# Interface edits in a minibinder against ClpS

The target was ClpS, the ATP-dependent Clp protease adaptor protein, from Aquificota. Its modelled binding site comprised one face of a helix, a neighbouring strand and nearby loop residues.

Target sequence, possibly a single domain: MGIGFEVQEEKKTEIGIPAKVIVYNDDWHTFEEVIYQLMKAIKCDLATAEALTWEIHTKGKAVVFEGDLEEALYVQNVLEEIDLSVEVII

Starting binder, a two-helix design of 69 residues: SERRRLRRMLRNMRRLIAKLLRRIAAIEAAAEDEDDEEAEREIRELLEKIAALLAVYVRLYLRWLRASQ

Computed backbone of the complex, before any changes:
């Protein structure tokens, strides 16, 4: 049962705040850079990352992740590794 | 590393809390009088969010201290 280790225990005991992660469009990143980083951050497939990247470009922003606060903060950290413009909404 | 991840999460949480505090200040500045019930409700909701964020912040901060050992 309990080999999901500290990650599962942390998620189970500590976060109940629902949150969303928004990525805003910028002029500094290529589509490929955004796609790759999305796949890394939210563990989605290529088609999902492509759709989100297109939405960011065409609509100016997209909600790329919905989950609890700690998960959203992790996603934000990964996206900000390449200086994407990111906001967490609660 | 876990330490670096936690440090960045804590920084982002401080930014989020500051944003909510600025929103409260903006509502106070725009309120027409002290009996503005909608402003009071909105501020109460923001304060409840800040309190929940602070509880998470303290927990993550303590984890960061342990990871720094």
């Amino acid at each position: 049962m309990g080999i999901g280790f500290e990650v599962q225990e942390e998620k189970k005991t500590e976060i109940g705040i629902p949150a969303k992660v928004i990525v805003y469009n910028d002029d500094w990143h290529t589509f490929e850079e955004v796609i790759y980083q999305l796949m890394k951050a939210i563990k989605c497939d290529l088609a999902t990352a492509e759709a989100l990247t297109w939405e960011i470009h065409t609509k100016g922003k997209a909600v790329v992740f919905e989950g609890d606060l700690e998960e959203a903060l992790y996603v934000q950290n990964v996206l900000e590794e390449i200086d994407l413009s990111v906001e967490v909404i609660i | 590393s876990e330490r670096r991840r936690l440090r960045r999460m804590l920084r982002n949480m401080r930014r989020l809390i500051a944003k909510l505090l600025r929103r409260i200040a903006a509502i106070e500045a725009a309120a027409e009088d002290e009996d503005d019930e909608e402003a009071e409700r909105e501020i109460r909701e923001l304060l409840e969010k800040i309190a929940a964020l602070l509880a998470v912040y303290v927990r993550l901060y303590l984890r960061w201290l342990r990871a720094s050992q």

All structures and binding outcomes here were computed, and none was measured. Each design was built from and compared with the baseline, meaning the best design up to that point.

## Design 1: M13→R + L16→A + L53→F + R63→M

This variant was dropped, as it was predicted to bind far worse. In the baseline, binder M13 rested on target L73, L16 and L53 met target I90, and R63 formed a salt bridge with target E70. The variant could not be placed reliably, so its contacts were unknown. Adding charge to a hydrophobic patch while reshaping it may have spoiled the fit.

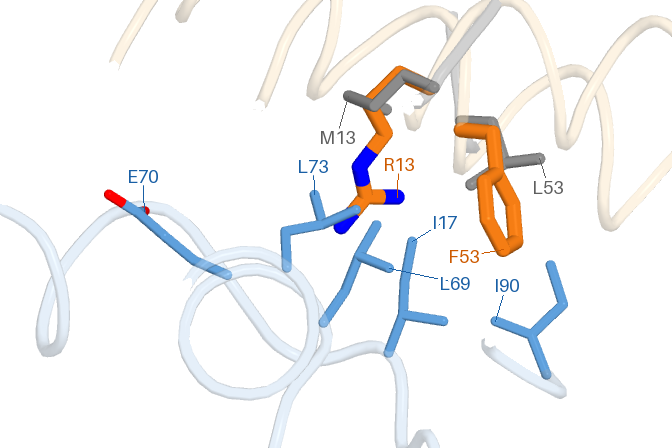
L53→F and M13→R, overlaid on the baseline pose near target L69, L73 and I90, with old side chains gray, new ones orange and target residues blue. These views use one predicted model apiece and draw its polar contacts as dashes; only those that persist from model to model count as bonds in the text.

## Design 2: R8→L + K19→H + K49→V

Introducing these edits brought a steep decline in predicted binding. Binder L8 leaned on target N77, which arginine had only grazed, but H19 lost the salt bridge to target E87. V49 still touched target I90 without lysine's hydrogen bond to its backbone. Three positive charges facing an acidic target went together, so no single loss could be blamed.

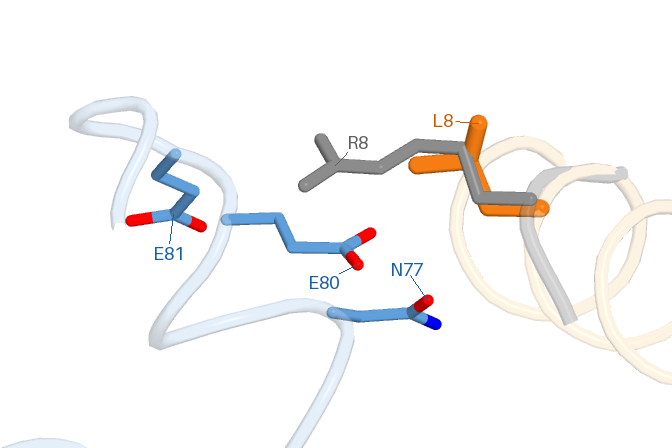
R8→L beside target N77, E80 and E81.

## Design 3: R5→M + V56→L

This pair seemed to enhance modelled affinity and became the baseline. On helix 1, M5 lay against target Y74 and N77, giving up a backbone hydrogen bond to N77. On helix 2, the longer L56 reached target E70 as well as L69, and binder L53 also gained contact with L69. Broader nonpolar packing plausibly helped, though neither edit was tested alone.

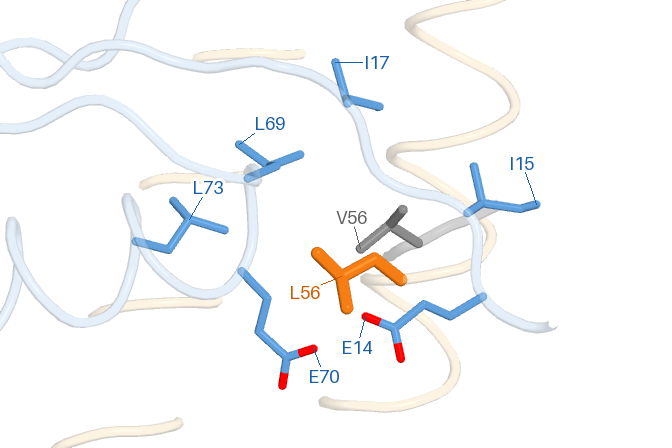
V56→L among target I17, L69, E70 and L73.

## Design 4: L16→Y + R44→E

The variant was discarded, with much weaker binding predicted. Binder L16 had sat against target I90, whereas R44 had no lasting target contact. No dependable pose emerged. Tyrosine may have been too bulky for the leucine's space, although the charge reversal at 44 could also have contributed.

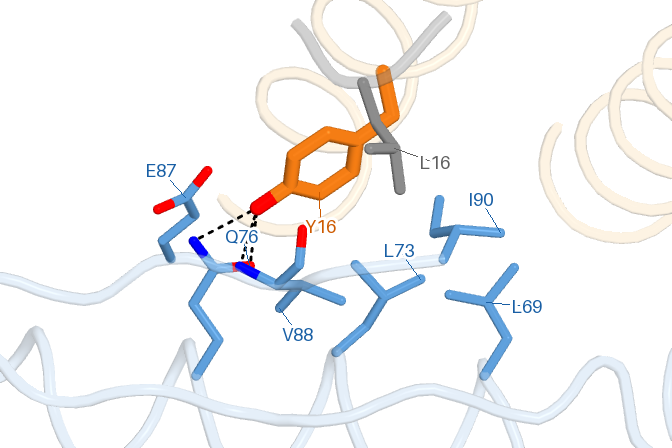
L16→Y near target L69, L73, V88 and I90.

## Design 5: M5→I + R8→M

With these edits came a decline in computed binding. Binder I5 kept target Y74 but no longer reached N77, which M8 now touched. Binder N12 also lost a hydrogen bond to target E80. The shorter, branched isoleucine and the uncharged methionine may have matched this partly polar stretch less well.

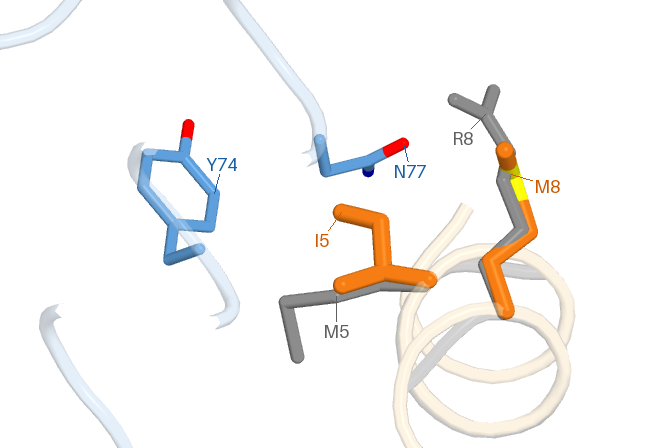
M5→I and R8→M beside target Y74 and N77, with the old binder overlaid on the new pose.

## Design 6: M13→L + L20→A + A51→P

These edits appeared to raise predicted affinity, and all were carried forward. Binder L13 retained target L73, A20 gave up target I90, and position 51 stayed off the interface. Binder L16 gained target V88, while L53 traded target L69 for I17. Repacking may have helped, but the contacts did not clearly explain the gain, especially since proline usually strains a helix.

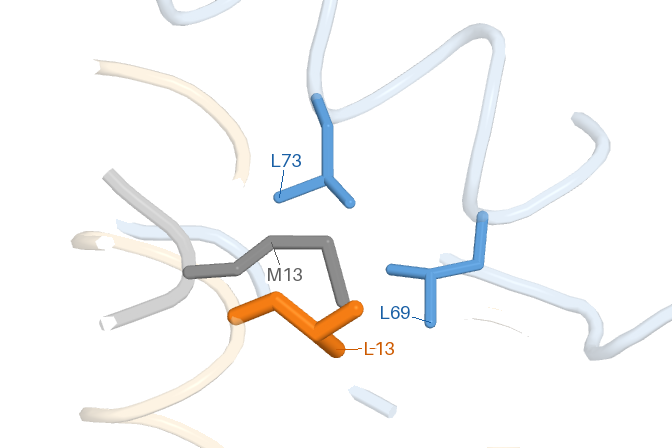
M13→L next to target L69 and L73.

## Design 7: A52→L + Y57→H

This variant offered no real gain or loss in predicted binding, and the baseline stood. Binder L52 touched target I17, as alanine had, and neither residue at 57 engaged the target. Binder R8 settled against target N77 without evident benefit.

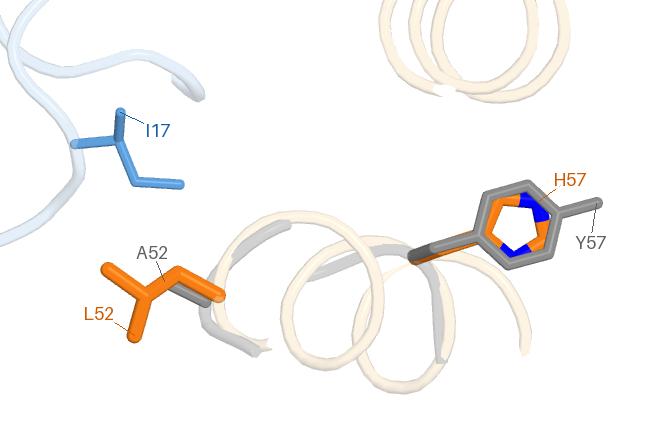
A52→L and Y57→H with target I17.

## Design 8: M9→A + A52→S

Making these edits produced a large fall in modelled binding. Binder M9 had covered target L73 and Y74, whereas alanine only brushed L73 and N77. S52 stayed on target I17, though neighbouring L53 lost it. New contacts from binder M5 and K49 did not compensate. The likeliest cause was the gap left over the target helix by shortening methionine.

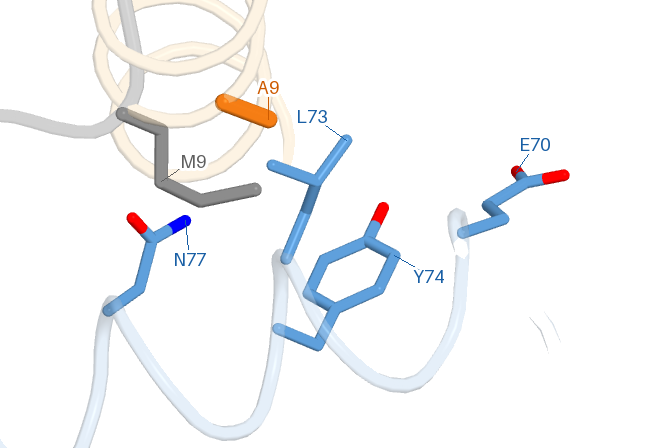
M9→A facing target E70, L73, Y74 and N77.

## Design 9: K19→G + E37→D

The pair seemed to leave predicted affinity intact and was not adopted. Glycine removed the salt bridge from binder K19 to target E87, position 37 remained away from the target, and binder R8 gained packing against target N77. The bridge was apparently dispensable, as ion pairs exposed to water often are.

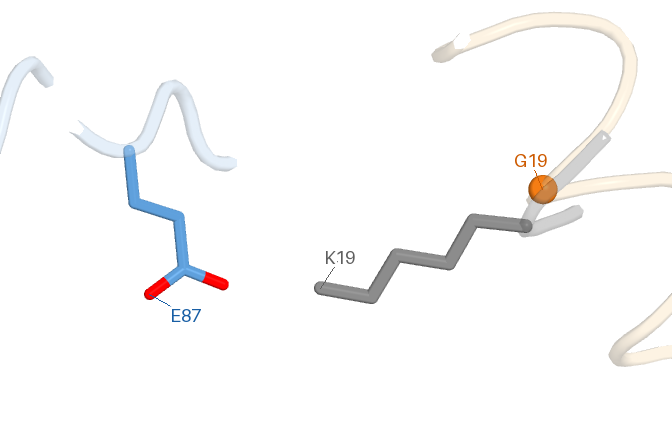
K19→G opposite target E87.

## Design 10: L47→Q + A52→L + L53→M + W64→F

This variant was a keeper, predicted to bind better, and became the baseline. Binder M53 added target L69 to leucine's contacts with I17 and I90. L52 stayed on target I17, now joined by K49, while L16 exchanged target V88 for L69 and I90. Positions 47 and 64 made no stable target contact. Flexible methionine may have tied the hydrophobic patch together, but its share was not isolated.

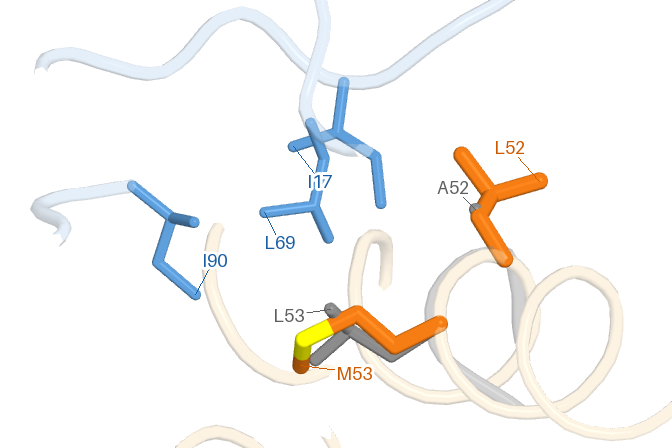
L53→M and A52→L against target I17, L69 and I90.

## Design 11: M9→R + L56→I + R59→M + R63→E

Introducing this set sharply reduced expected binding. Binder positions 59 and 63 both lost their salt bridges to target E70, and R9 scarcely reached target L73 and Y74. I56 swapped target L69 for I15, and M53 lost target I17. Poorer packing and lost charge pairing could both have mattered.

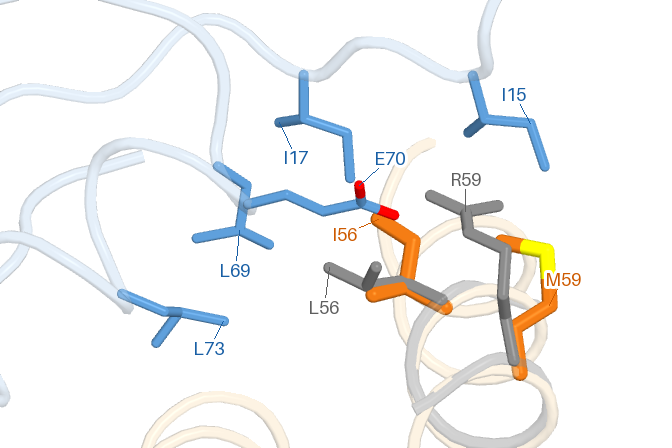
L56→I and R59→M near target I15, L69 and E70.

## Design 12: K49→M + L52→V

These edits appeared to preserve computed affinity, leaving the baseline in place. Both new side chains kept contact with target I17, while binder L16 shifted from target L69 to V88. Methionine presumably stood in for lysine's hydrocarbon stem, suggesting that the charge at 49 was unnecessary.

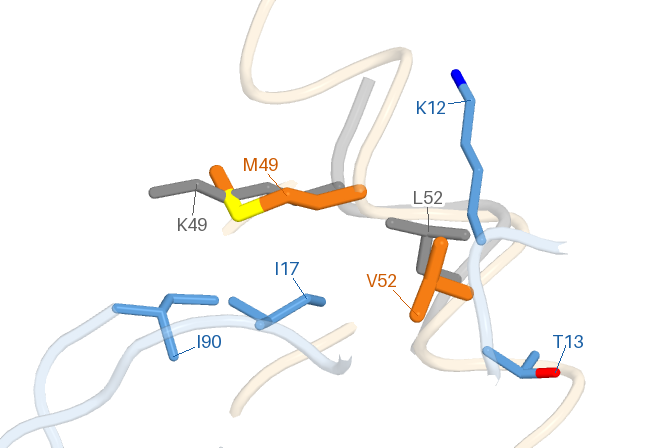
K49→M and L52→V with target K12, T13, I17 and I90.

## Design 13: L52→G + L62→R

The variant came out about level in predicted binding and was not kept. Binder G52 only skimmed target I15 and I17, where leucine had rested on I17, and position 62 remained off the interface. The side chain at 52 therefore seemed to contribute little.

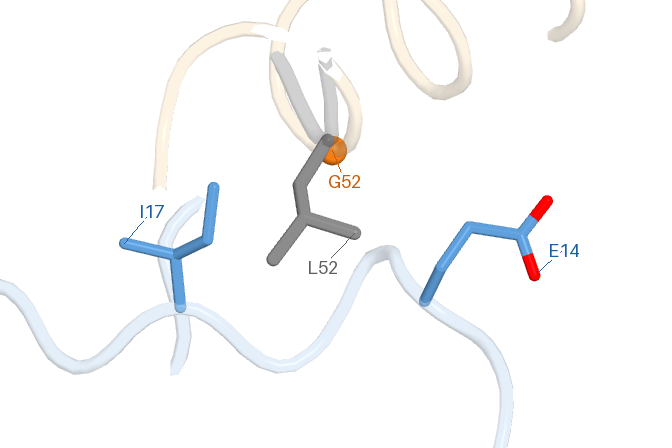
L52→G near target E14 and I17.

## Design 14: N12→R + R63→H

These edits led to a large decline in modelled binding. Binder N12 had hydrogen-bonded to target Q76 and E80. Arginine still touched Q76 and formed a salt bridge with E80, but binder R8 lost its hydrogen bond to target N77, and L16 lost target L69 and I90. H63 also gave up the bridge to target E70. The larger residue at 12 may have displaced helix 1.

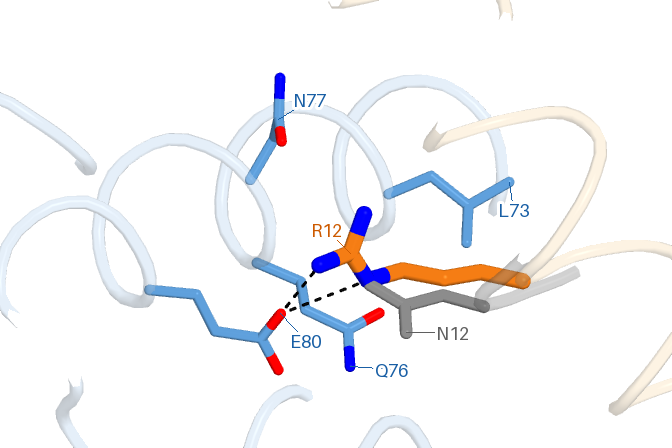
N12→R among target L73, Q76, N77 and E80.

## Design 15: D33→L + E40→R

This pair seemed to leave predicted affinity unchanged, so the baseline remained. Neither position 33 in the binder's loop nor position 40 on helix 2 held a target contact before or after, consistent with their tolerance of charge changes.

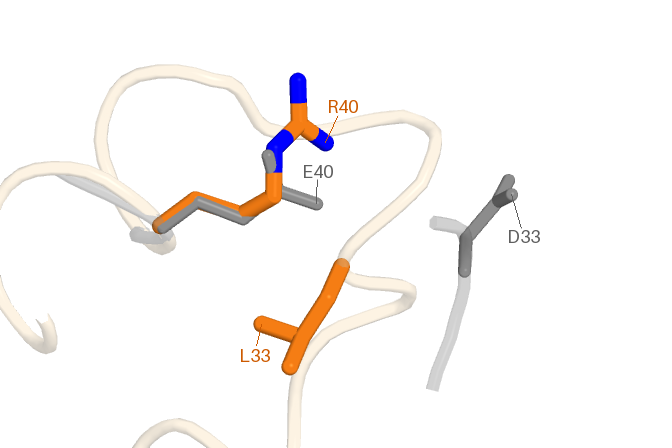
D33→L and E40→R, with the old binder overlaid on the new pose and no target residue close enough to draw.

## Design 16: R8→N + L13→M + K49→M + L60→N

This variant was dropped for far weaker predicted binding. Binder N8 kept the hydrogen bond to target N77, M13 kept target L73, and M49 added target I90. N60 hydrogen-bonded to target E70, which leucine had hardly touched. These local contacts did not explain the decline, but binder L16 and M53 both lost target L69, suggesting looser central packing.

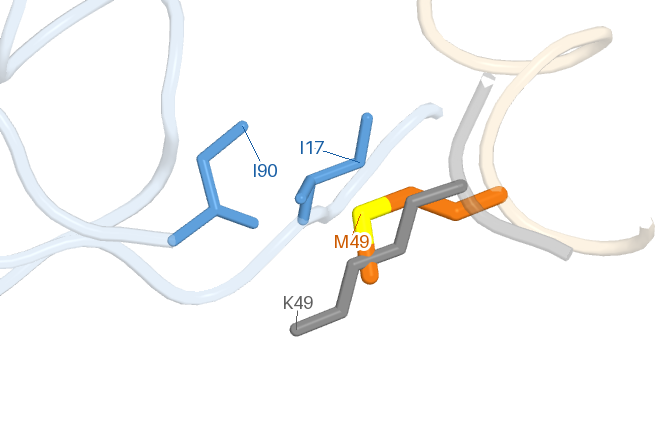
K49→M beside target I17 and I90.

## Design 17: M5→S + L56→S + R59→N + L60→R

Introducing these edits lowered computed binding. Binder S5 hydrogen-bonded to target N77 but left Y74, and S56 touched target I15 instead of L69 and E70. R60 formed a salt bridge with target E70, while those from positions 59 and 63 disappeared. The new polar contacts apparently did not repay the lost packing and bridges.

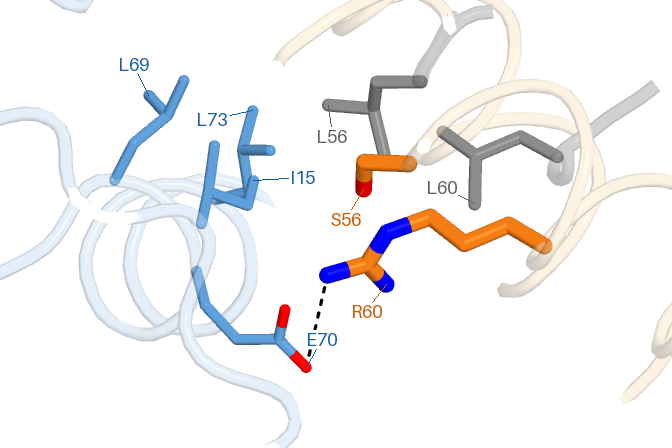
L56→S and L60→R near target I15, L69, E70 and L73.

## Design 18: M9→R + L52→W + M53→L

This combination appeared to diminish predicted affinity greatly. Binder R9 lay against target Y74 and N77 but lost L73. W52 kept target I17, and L53 held target I17 and I90 without reaching L69. Uncovering the two target leucines was a plausible cause, though tryptophan's bulk could not be excluded.

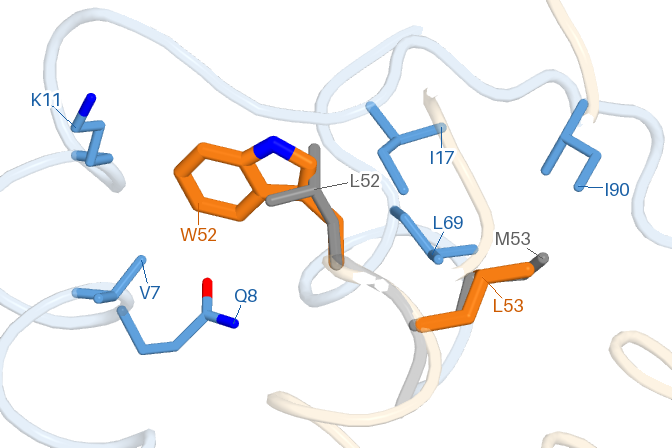
M53→L and L52→W near target I17, L69 and I90, with the old binder overlaid on the new pose.

## The final design

Design 10 was the best overall and was predicted to bind far better than the start. It combined R5→M + V56→L, M13→L + L20→A + A51→P, and L47→Q + A52→L + L53→M + W64→F.

Final sequence: SERRMLRRMLRNLRRLIAKALRRIAAIEAAAEDEDDEEAEREIRELQEKIPLMLALYVRLYLRFLRASQ

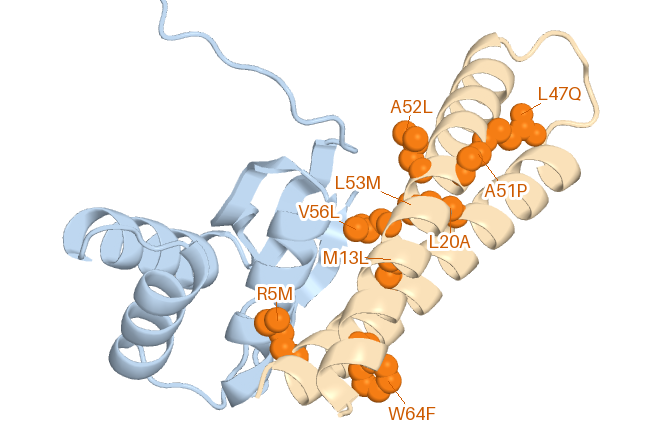
The final complex, with the target pale blue, the binder pale orange and side chains that differ from the start as orange spheres.

## What this target wanted from a binder

The predictions favored medium-sized hydrophobic side chains across the site. On binder helix 1, M5, M9 and L13 covered target L73 and Y74 between them. Binder L16, with M53 and L56 from helix 2, covered the patch formed by target I17, L69 and I90.

Around that core, the favored design placed polar partners: binder R8 at target N77, a compact N12 at target Q76 and E80, and R59 and R63 at target E70. Binder positions 19, 49 and 52 tolerated some substitutions despite touching the target.

Because edits came in groups, single-position preferences remained inferences. The predictions argued against alanine or arginine at 9, extra bulk at 12 or 16, charge at 13, serines at 5 and 56, and replacing R8 or the arginines facing target E70. They favored preserving hydrophobic packing over trading it for new hydrogen bonds or salt bridges.